Researcher: The target is a DUF411 domain-containing protein from Pseudomonadota: MKTKKLALYTGIAAIVIGAGATTLALQADESAQPSATLTESEEAGQTITIYKSPNCGCCQSWAEHLATNGFDTRIVETDNLNEIKQQHGVPRDMASCHTALVDDLVIEGHVPANDILAYLEDPQFNTAGLSVPGMPHGTPGMETGRKDDYQVIAFNANGQQQVFREHKDY

The starting minibinder is: MKRPEWLEELEREAEEYYELYKKGGYPPEDLYEYFMSQFFKYFGEEMSWEEIEEWEYRISKAKDIEDVLELFEEFLRRR

A model of the two together, with the target as the first chain:
């Protein structure tokens, strides 16, 4: 069975690839670097639960955008989105194709990951949720080749709404 | 009553969305979700959740973009 032992020697040679990110590691992370952009040193990302209809492609694309930006995404497919929106206080004019939750914070529609993270770092306005109404072209998950100006709207439990972020010329 | 500017804009957006769909950019369900997001945006405050569900059902039965736009115009006429 000499052929199986040959693979061990090949594996040793592969450690040399550990490449760019290892300049300072010295220590460590000998081989798995290509896929491990931050796998080992990444602490727990924010968990986000995403409710969507089973066949919503843009919702799925938005979930992937969050995952590539450090969120631990949990997808729940349902045909009862309006009930979920009601239960979580989504204003009807803020409603969109999916509803997501970070703890008690509602994320409605195609909100960019960086805007969610910015809010979580400095919460204000007694915000119940963030929304991007209208599924604008160019939002995460709606990269259609056209880019609309759009706003991320913060809403609170009192029904008040304000602009949290504007996206123009992006 | 004259057609509001946002409905003419929505008609133009729907045509552009359909062109993107033809290029293979969207599944048909995303087109439905797009129209529902417009319906929420423009009419959501004027309706209960129960009324919204009635209109959702009607939109889900639309056969093409023209049927959807006709439903939006019908809603405007009731207002």
């Amino acid at each position: 069975m000499k052929t199986k032992k040959l693979a061990l020697y090949t594996g040793i040679a592969a450690i040399v690839i550990g490449a760019g990110a290892t300049t300072l590691a010295l220590q460590a992370d000998e081989s798995a670097q290509p896929s491990a952009t931050l796998t080992e040193s990444e602490e727990a990302g924010q968990t986000i639960t995403i409710y969507k209809s089973p066949n919503c492609g843009c919702c799925q694309s938005w979930a992937e955008h969050l995952a590539t930006n450090g969120f631990d995404t949990r997808i729940v497919e349902t045909d009862n989105l309006n009930e979920i929106k009601q239960q979580h206080g989504v204003p009807r004019d803020m409603a969109s194709c999916h509803t997501a939750l970070v703890d008690d914070l509602v994320i409605e529609g195609h909100v960019p990951a960086n805007d969610i993270l910015a809010y979580l770092e400095d919460p204000q306005f007694n915000t119940a949720g963030l929304s991007v109404p209208g599924m604008p072209h160019g939002t995460p998950g709606m990269e259609t080749g056209r880019k609309d100006d759009y706003q991320v709207i913060a809403f609170n439990a009192n029904g008040q709404q304000q602009v949290f972020r504007e996206h123009k010329d992006y | 009553m004259k057609r509001p500017e946002w409905l003419e804009e929505l008609e133009r957006e729907a045509e552009e969305y359909y062109e993107l769909y033809k290029k293979g950019g969207y599944p048909p369900e995303d087109l439905y979700e797009y129209f529902m997001s417009q319906f929420f945006k423009y009419f959501g405050e004027e309706m209960s959740w129960e009324e919204i569900e009635e209109w959702e059902y009607r939109i889900s039965k639309a056969k093409d973009i023209e049927d959807v736009l006709e439903l939006f115009e019908e809603f405007l006429r009731r207002r």

Modeller: Every structure and binding change here is a computed prediction, unconfirmed by measurement.

Researcher: The first swap is G24A, in the binder's first helix, where Gly24 has no stable contact. Is it enhancing, neutral or detrimental?

Modeller: Enhancing, by prediction, so it becomes the current lead. Ala24 rests against target Thr144, and binder Leu20, Tyr21 and Tyr26 gain contacts. The added methyl may both meet the target and steady the helix.

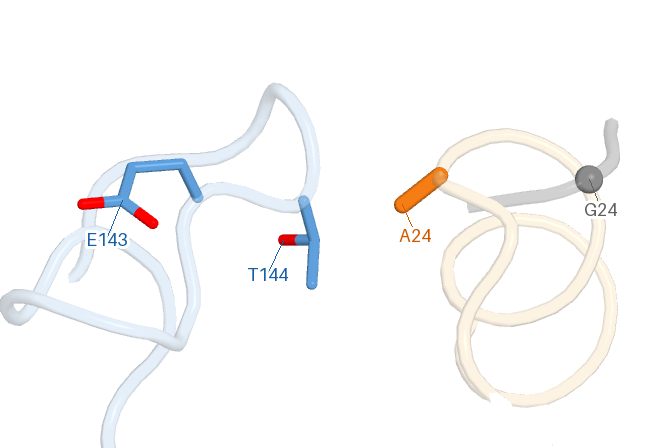
G24A beside target Glu143 and Thr144, with the old residue gray, the new one orange and target residues blue. Only one of the repeated predictions is pictured each time, with dashes for its possible hydrogen bonds; the text counts only contacts that most of the models share.

Researcher: Binder Tyr17, in the same helix, touches target His137. Is Y17K a gain, a loss or neutral?

Modeller: Neutral in the model, so it isn't kept. Lys17 retains that contact and forms a salt bridge with target Asp148, but repulsion from nearby target Arg146 may cancel the benefit.

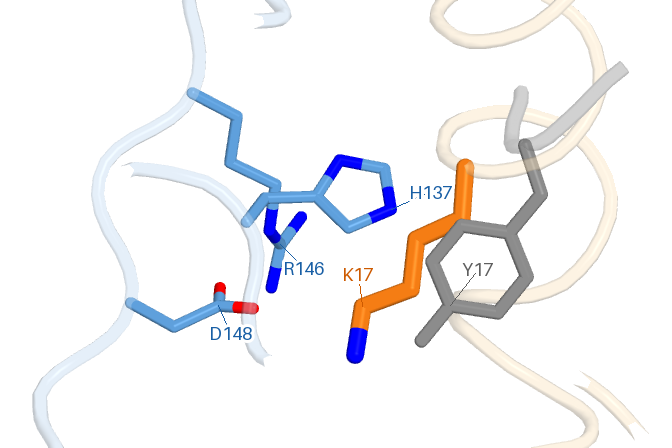
Y17K with target His137, Arg146 and Asp148.

Researcher: In the binder's second helix, Glu33 hydrogen-bonds to target Ser53 and touches Cys97 and Met135, while binder Glu53 grazes target Asn82. Would dropping E33M/E53G mean missing a better binder?

Modeller: No, predicted binding declines. Met33 still packs but cannot keep the Ser53 bond, and two bonds to target Gly134 disappear. Glycine may also loosen the third helix, so either swap could be responsible.

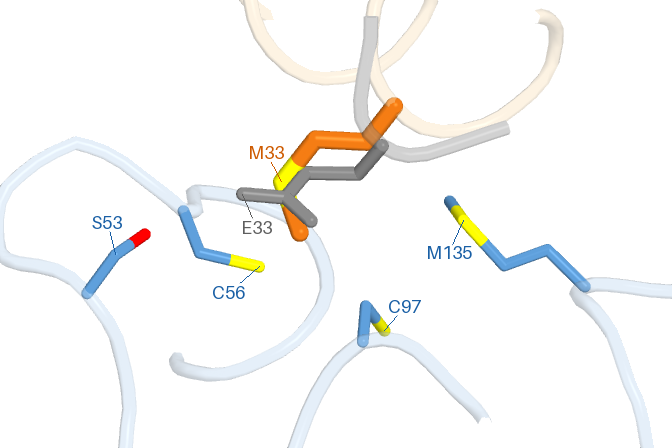
E33M with target Ser53, Cys56, Cys97 and Met135.

Researcher: Binder Asp30, also in the second helix, hydrogen-bonds to the backbone of target Gly57 and Cys58. Would D30E improve on the current lead?

Modeller: No, it's a predicted setback. Glu30 makes the same bonds, but binder Tyr21 and Tyr26 lose contacts. The extra methylene probably nudges the neighbouring surface out of register.

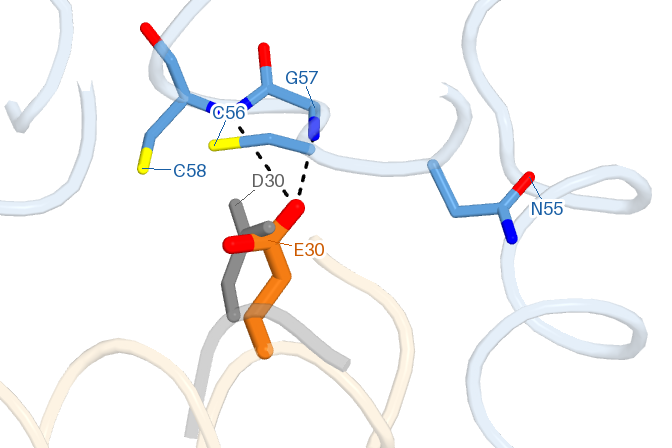
D30E with target Asn55, Cys56, Gly57 and Cys58.

Researcher: How would you classify Y21M/E45K/R58E? Binder Tyr21 touches target His137 and Met142, binder Glu45 pairs with target Arg92 beside the like-charged Asp93, and binder Arg58 makes no lasting contact.

Modeller: Neutral for computed affinity, so the lead stands. Lys45 pairs with Asp93 and Met21 meets target Met142 and Thr144, while binder Ala24 and Tyr26 leave Thr144. Gains and losses may balance.

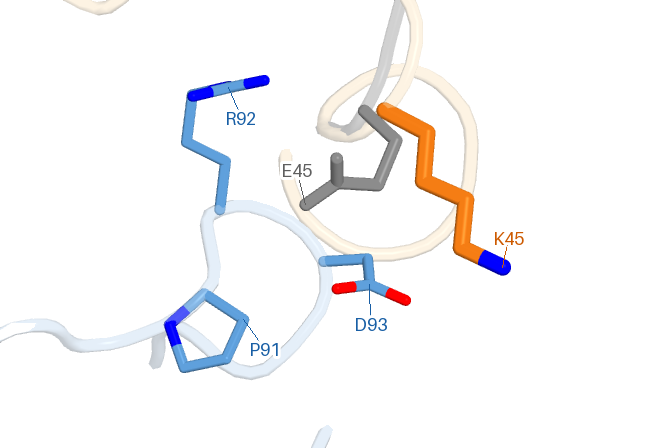
E45K with target Pro91, Arg92 and Asp93.

Researcher: Binder loop residue Tyr26 lies against target Cys58, Met142 and Thr144 and bonds to the Gly141 and Glu143 backbone. Binder Tyr34 touches target Met135, and binder Ser37 bonds to target Gly134. What label does Y26F/Y34K/S37A get?

Modeller: Neutral, as modelled. Phe26 and Ala37 lack the hydroxyls and lose their hydrogen bonds, but Lys34 bonds to the Gly134 and Met135 backbone, perhaps compensating.

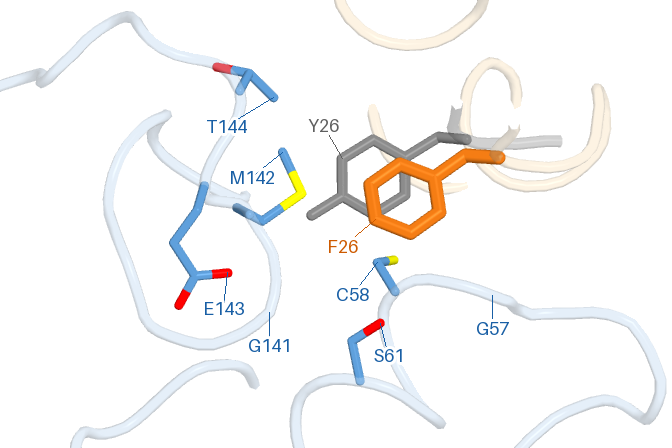
Y26F with target Gly57, Cys58, Ser61 and Gly141 through Thr144.

Researcher: I'm tempted to skip A24P/D30N/E33Q. Those binder positions contact target Thr144, the Gly57 and Cys58 backbone, and Ser53, respectively. Would I miss a better binder?

Modeller: No, predicted binding falls sharply. No reliable bound arrangement emerges, so contacts can't explain it. Proline may disrupt the first helix, and the amides may be poor substitutes for two carboxylates that accept hydrogen bonds.

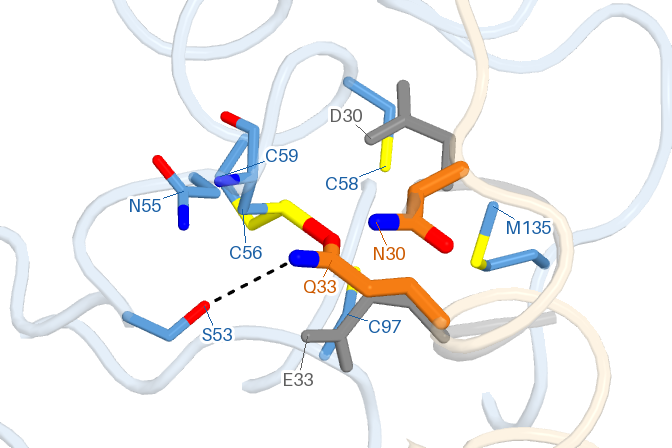
D30N/E33Q with target Ser53, Asn55, Cys56, Cys58, Cys59, Cys97 and Met135.

Researcher: Binder Glu16 pairs with target Arg146, binder Lys41 brushes target Asp93 and Gly134, and binder Met47's backbone bonds to target Arg92. Would E16Q/K41R/M47E be an improvement?

Modeller: No, a large setback is predicted. Gln16 reduces the salt bridge to a hydrogen bond, Arg41 only skims the surface, and Glu47 loses contact. Other bonds to Gly134 and Arg92 also go, suggesting damage spread across the interface.

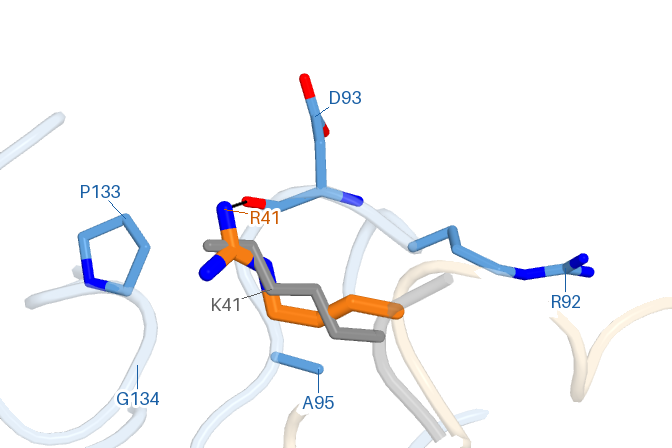
K41R with target Arg92, Asp93, Ala95, Pro133 and Gly134.

Researcher: This round is Y17K/E45K/S48T. Binder Tyr17 touches target His137, binder Glu45 sits by target Arg92 and Asp93, and binder Ser48 grazes that arginine. Enhancing, neutral or detrimental?

Modeller: Enhancing, by prediction, and all three join the current lead. Lys17 bridges to target Asp148 and Lys45 to Asp93, while Thr48 stays peripheral. Better charge matching is plausible, though Y17K alone is neutral and no single swap can take the credit.

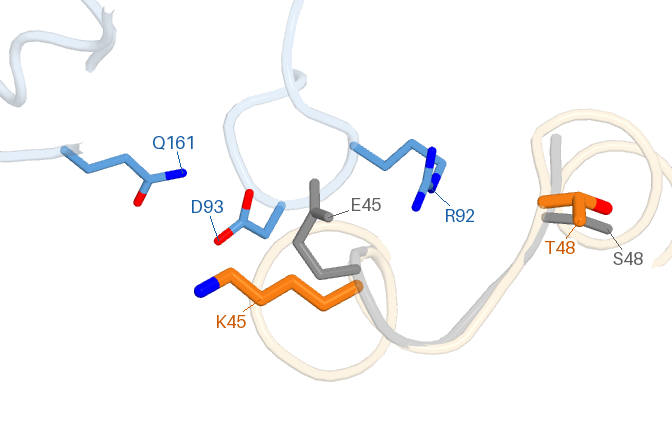
E45K/S48T with target Arg92, Asp93 and Gln161.

Researcher: Is E19M/Q38H/K45I a gain, a loss or neutral? Binder Glu19 has no steady partner, binder Gln38 bonds to target Gly134's backbone, and binder Lys45 pairs with target Asp93.

Modeller: A large predicted loss. Met19 finds no partner either, and His38 and Ile45 hardly reach the target. Giving up a hydrogen bond and a salt bridge together is the likely cost.

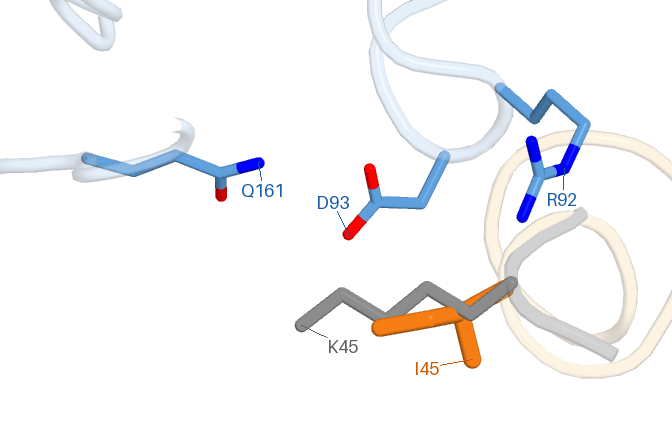
K45I with target Arg92, Asp93 and Gln161.

Researcher: Binder Tyr26 and Asp30 both contact target Gly57 and Cys58, while binder Pro28 has no regular contact. Would leaving out Y26V/P28V/D30T cost us a better binder?

Modeller: No, modelled binding is far weaker. Val26 and Val28 make no stable contact, Thr30 touches Cys58 without the backbone bonds, and the binder shifts position. These short, branched side chains seem unable to anchor this end.

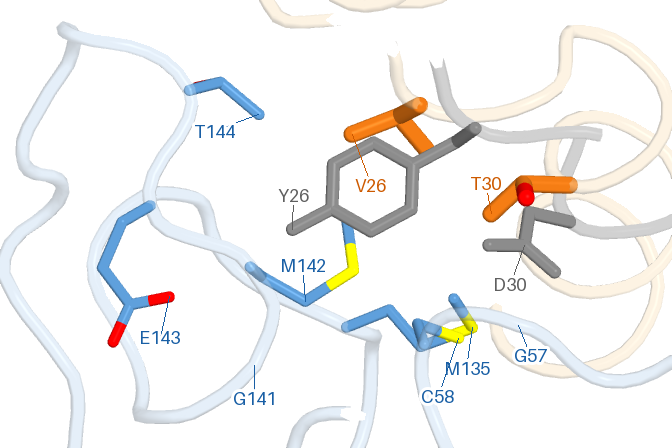
Y26V/D30T with target Gly57, Cys58, Met135 and Gly141 through Thr144.

Researcher: Binder Tyr21 lies on target His137 and Met142, and binder Phe40 on target Ala95. Would moving to Y21M/F40M improve our hit?

Modeller: Yes, it's a predicted improvement and becomes the current lead. Met21 keeps both partners, Met40 settles against target Arg92, and binder Tyr26 and Glu29 gain bonds to target Glu143 and Ser53. Flexible methionines may fit more easily than rigid rings, though their contributions aren't separated.

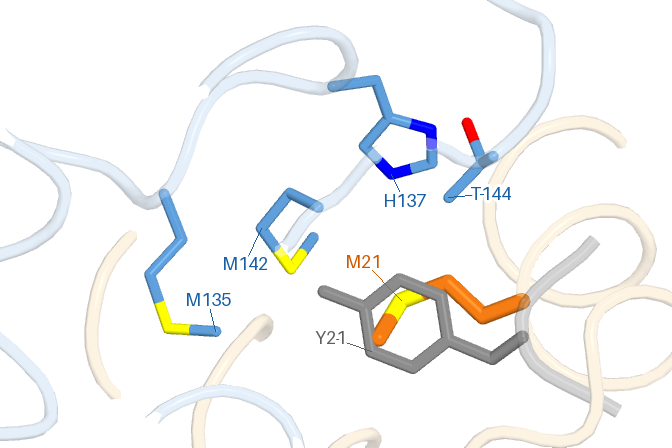
Y21M with target Met135, His137, Met142 and Thr144.

Researcher: Binder Ser37 bonds to the backbone of target Gly134. How do you classify S37A alone?

Modeller: Neutral for predicted affinity, so serine stays. Ala37 still nestles against target Gly134 and Met135, suggesting that this hydrogen bond is dispensable.

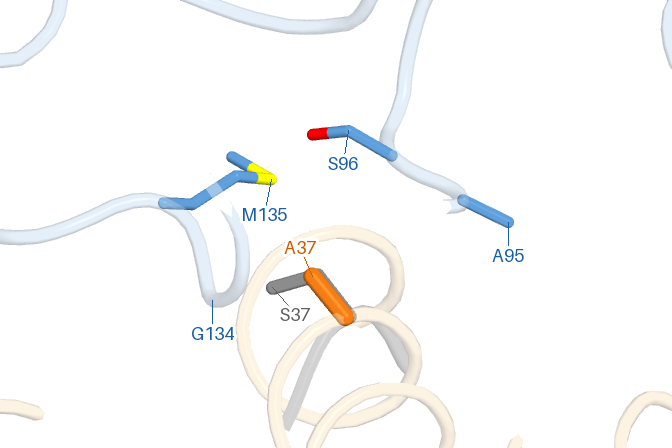
S37A with target Ala95, Ser96, Gly134 and Met135.

Researcher: K17Y/K45E restores the starting residues where the binder's lysines pair with target Asp148 and Asp93. Gain, loss or neutral?

Modeller: A large computed loss. Tyr17 touches target His137 and Met142, and Glu45 pairs with target Arg92 but again faces Asp93. Binder Thr48 is unchanged, so the lysines appear to matter as a pair, probably through their salt bridges.

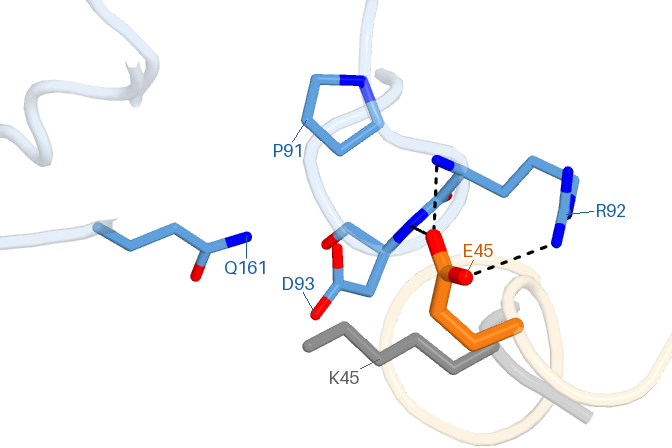
K45E with target Pro91, Arg92, Asp93 and Gln161.

Researcher: Binder Tyr26 bonds to target Gly141 and Glu143, binder Glu29 to target Ser53, and binder Met47 to target Arg92. Would discarding Y26F/E29Q/M47L mean missing anything better?

Modeller: No, it's expected to bind about the same. Phe26 keeps most of the ring's packing, Gln29 touches target Asn55 and Cys56, and Leu47 preserves the backbone bond. The ring seems more important than its hydroxyl.

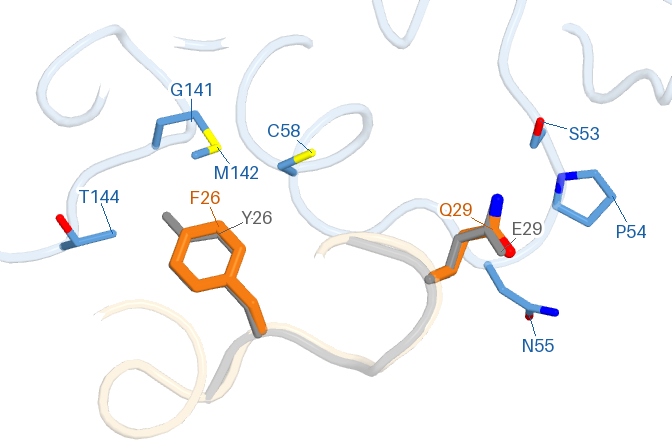
Y26F/E29Q with target Ser53, Pro54, Asn55, Cys58, Gly141, Met142 and Thr144.

Researcher: Would Y26F/Y34K/S37A improve the lead as it now stands? Binder Tyr26 and Ser37 bond to the target backbone as before, and binder Tyr34 touches target Met135 and His137.

Modeller: No, the prediction is a lateral change. Phe26 sits against target Cys58, Met142 and Thr144, and Ala37 stays packed. Lys34's bonds to target Gly134 and Met135 may offset the lost ones, including that of binder Gln38.

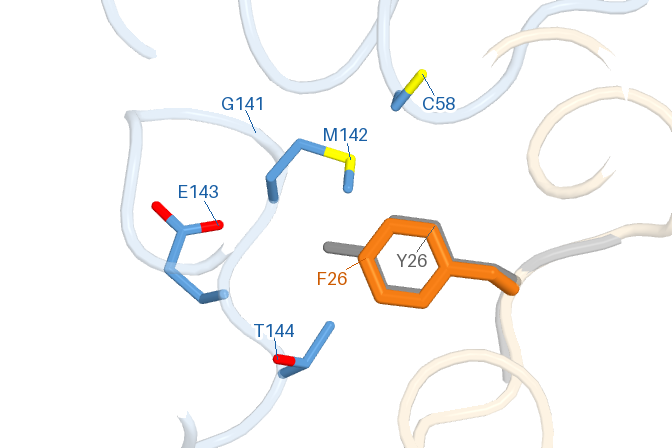
Y26F with target Cys58 and Gly141 through Thr144.

Researcher: Binder Lys17 pairs with target Asp148, binder Ser37 bonds to target Gly134, and binder Met40 leans on target Arg92. Is K17Y/S37A/M40A enhancing, neutral or detrimental?

Modeller: Detrimental, by prediction. Tyr17 keeps only target His137, Ala37 still packs, and Ala40 scarcely reaches Arg92. Since S37A alone is neutral, the missing salt bridge, the lost methionine packing or both are the likelier causes.

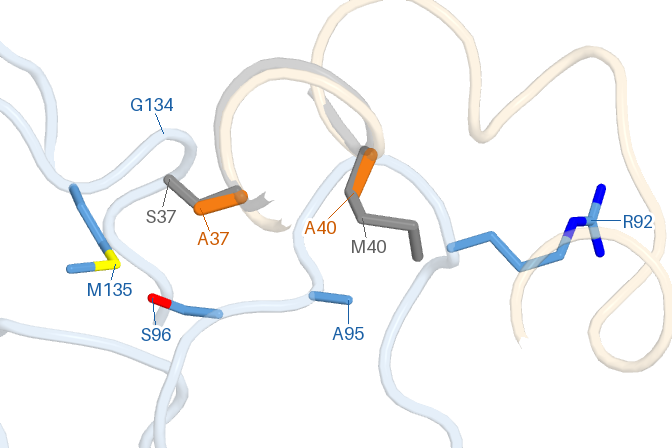
S37A/M40A with target Arg92, Ala95, Ser96, Gly134 and Met135.

Researcher: Which design comes out best overall?

Modeller: The one carrying Y17K/Y21M/G24A/F40M/E45K/S48T, which has a confidently modelled interface and is predicted to bind far better than the start: MKRPEWLEELEREAEEKYELMKKAGYPPEDLYEYFMSQFMKYFGKEMTWEEIEEWEYRISKAKDIEDVLELFEEFLRRR

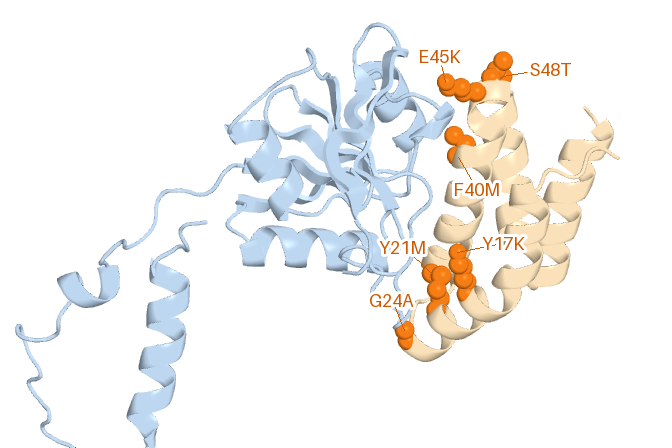
The final complex, with the target pale blue, the binder pale orange and side chains that differ from the start as orange spheres.

Researcher: What does this target want from a binder?

Modeller: The predictions favor lysines at binder positions 17 and 45, facing target Asp148 and Asp93, together with alanine at 24 and the methionine pair at 21 and 40. They also favor an aromatic ring at 26 and a short aspartate at 30 against the backbone of target Gly57 and Cys58.

Binder Glu16, Glu33 and Gln38 look worth keeping, though that evidence comes from combined swaps. Binder Trp49 packs broadly around target Asn82 and Arg92 but is never varied. The hydroxyls at binder positions 26 and 37 appear optional.

The predictions argue against lengthening binder Asp30 or removing both lysines. Less certainly, they disfavor shrinking positions 26 or 40, disturbing the backbone bonds to target Arg92, and introducing proline or glycine into the helices.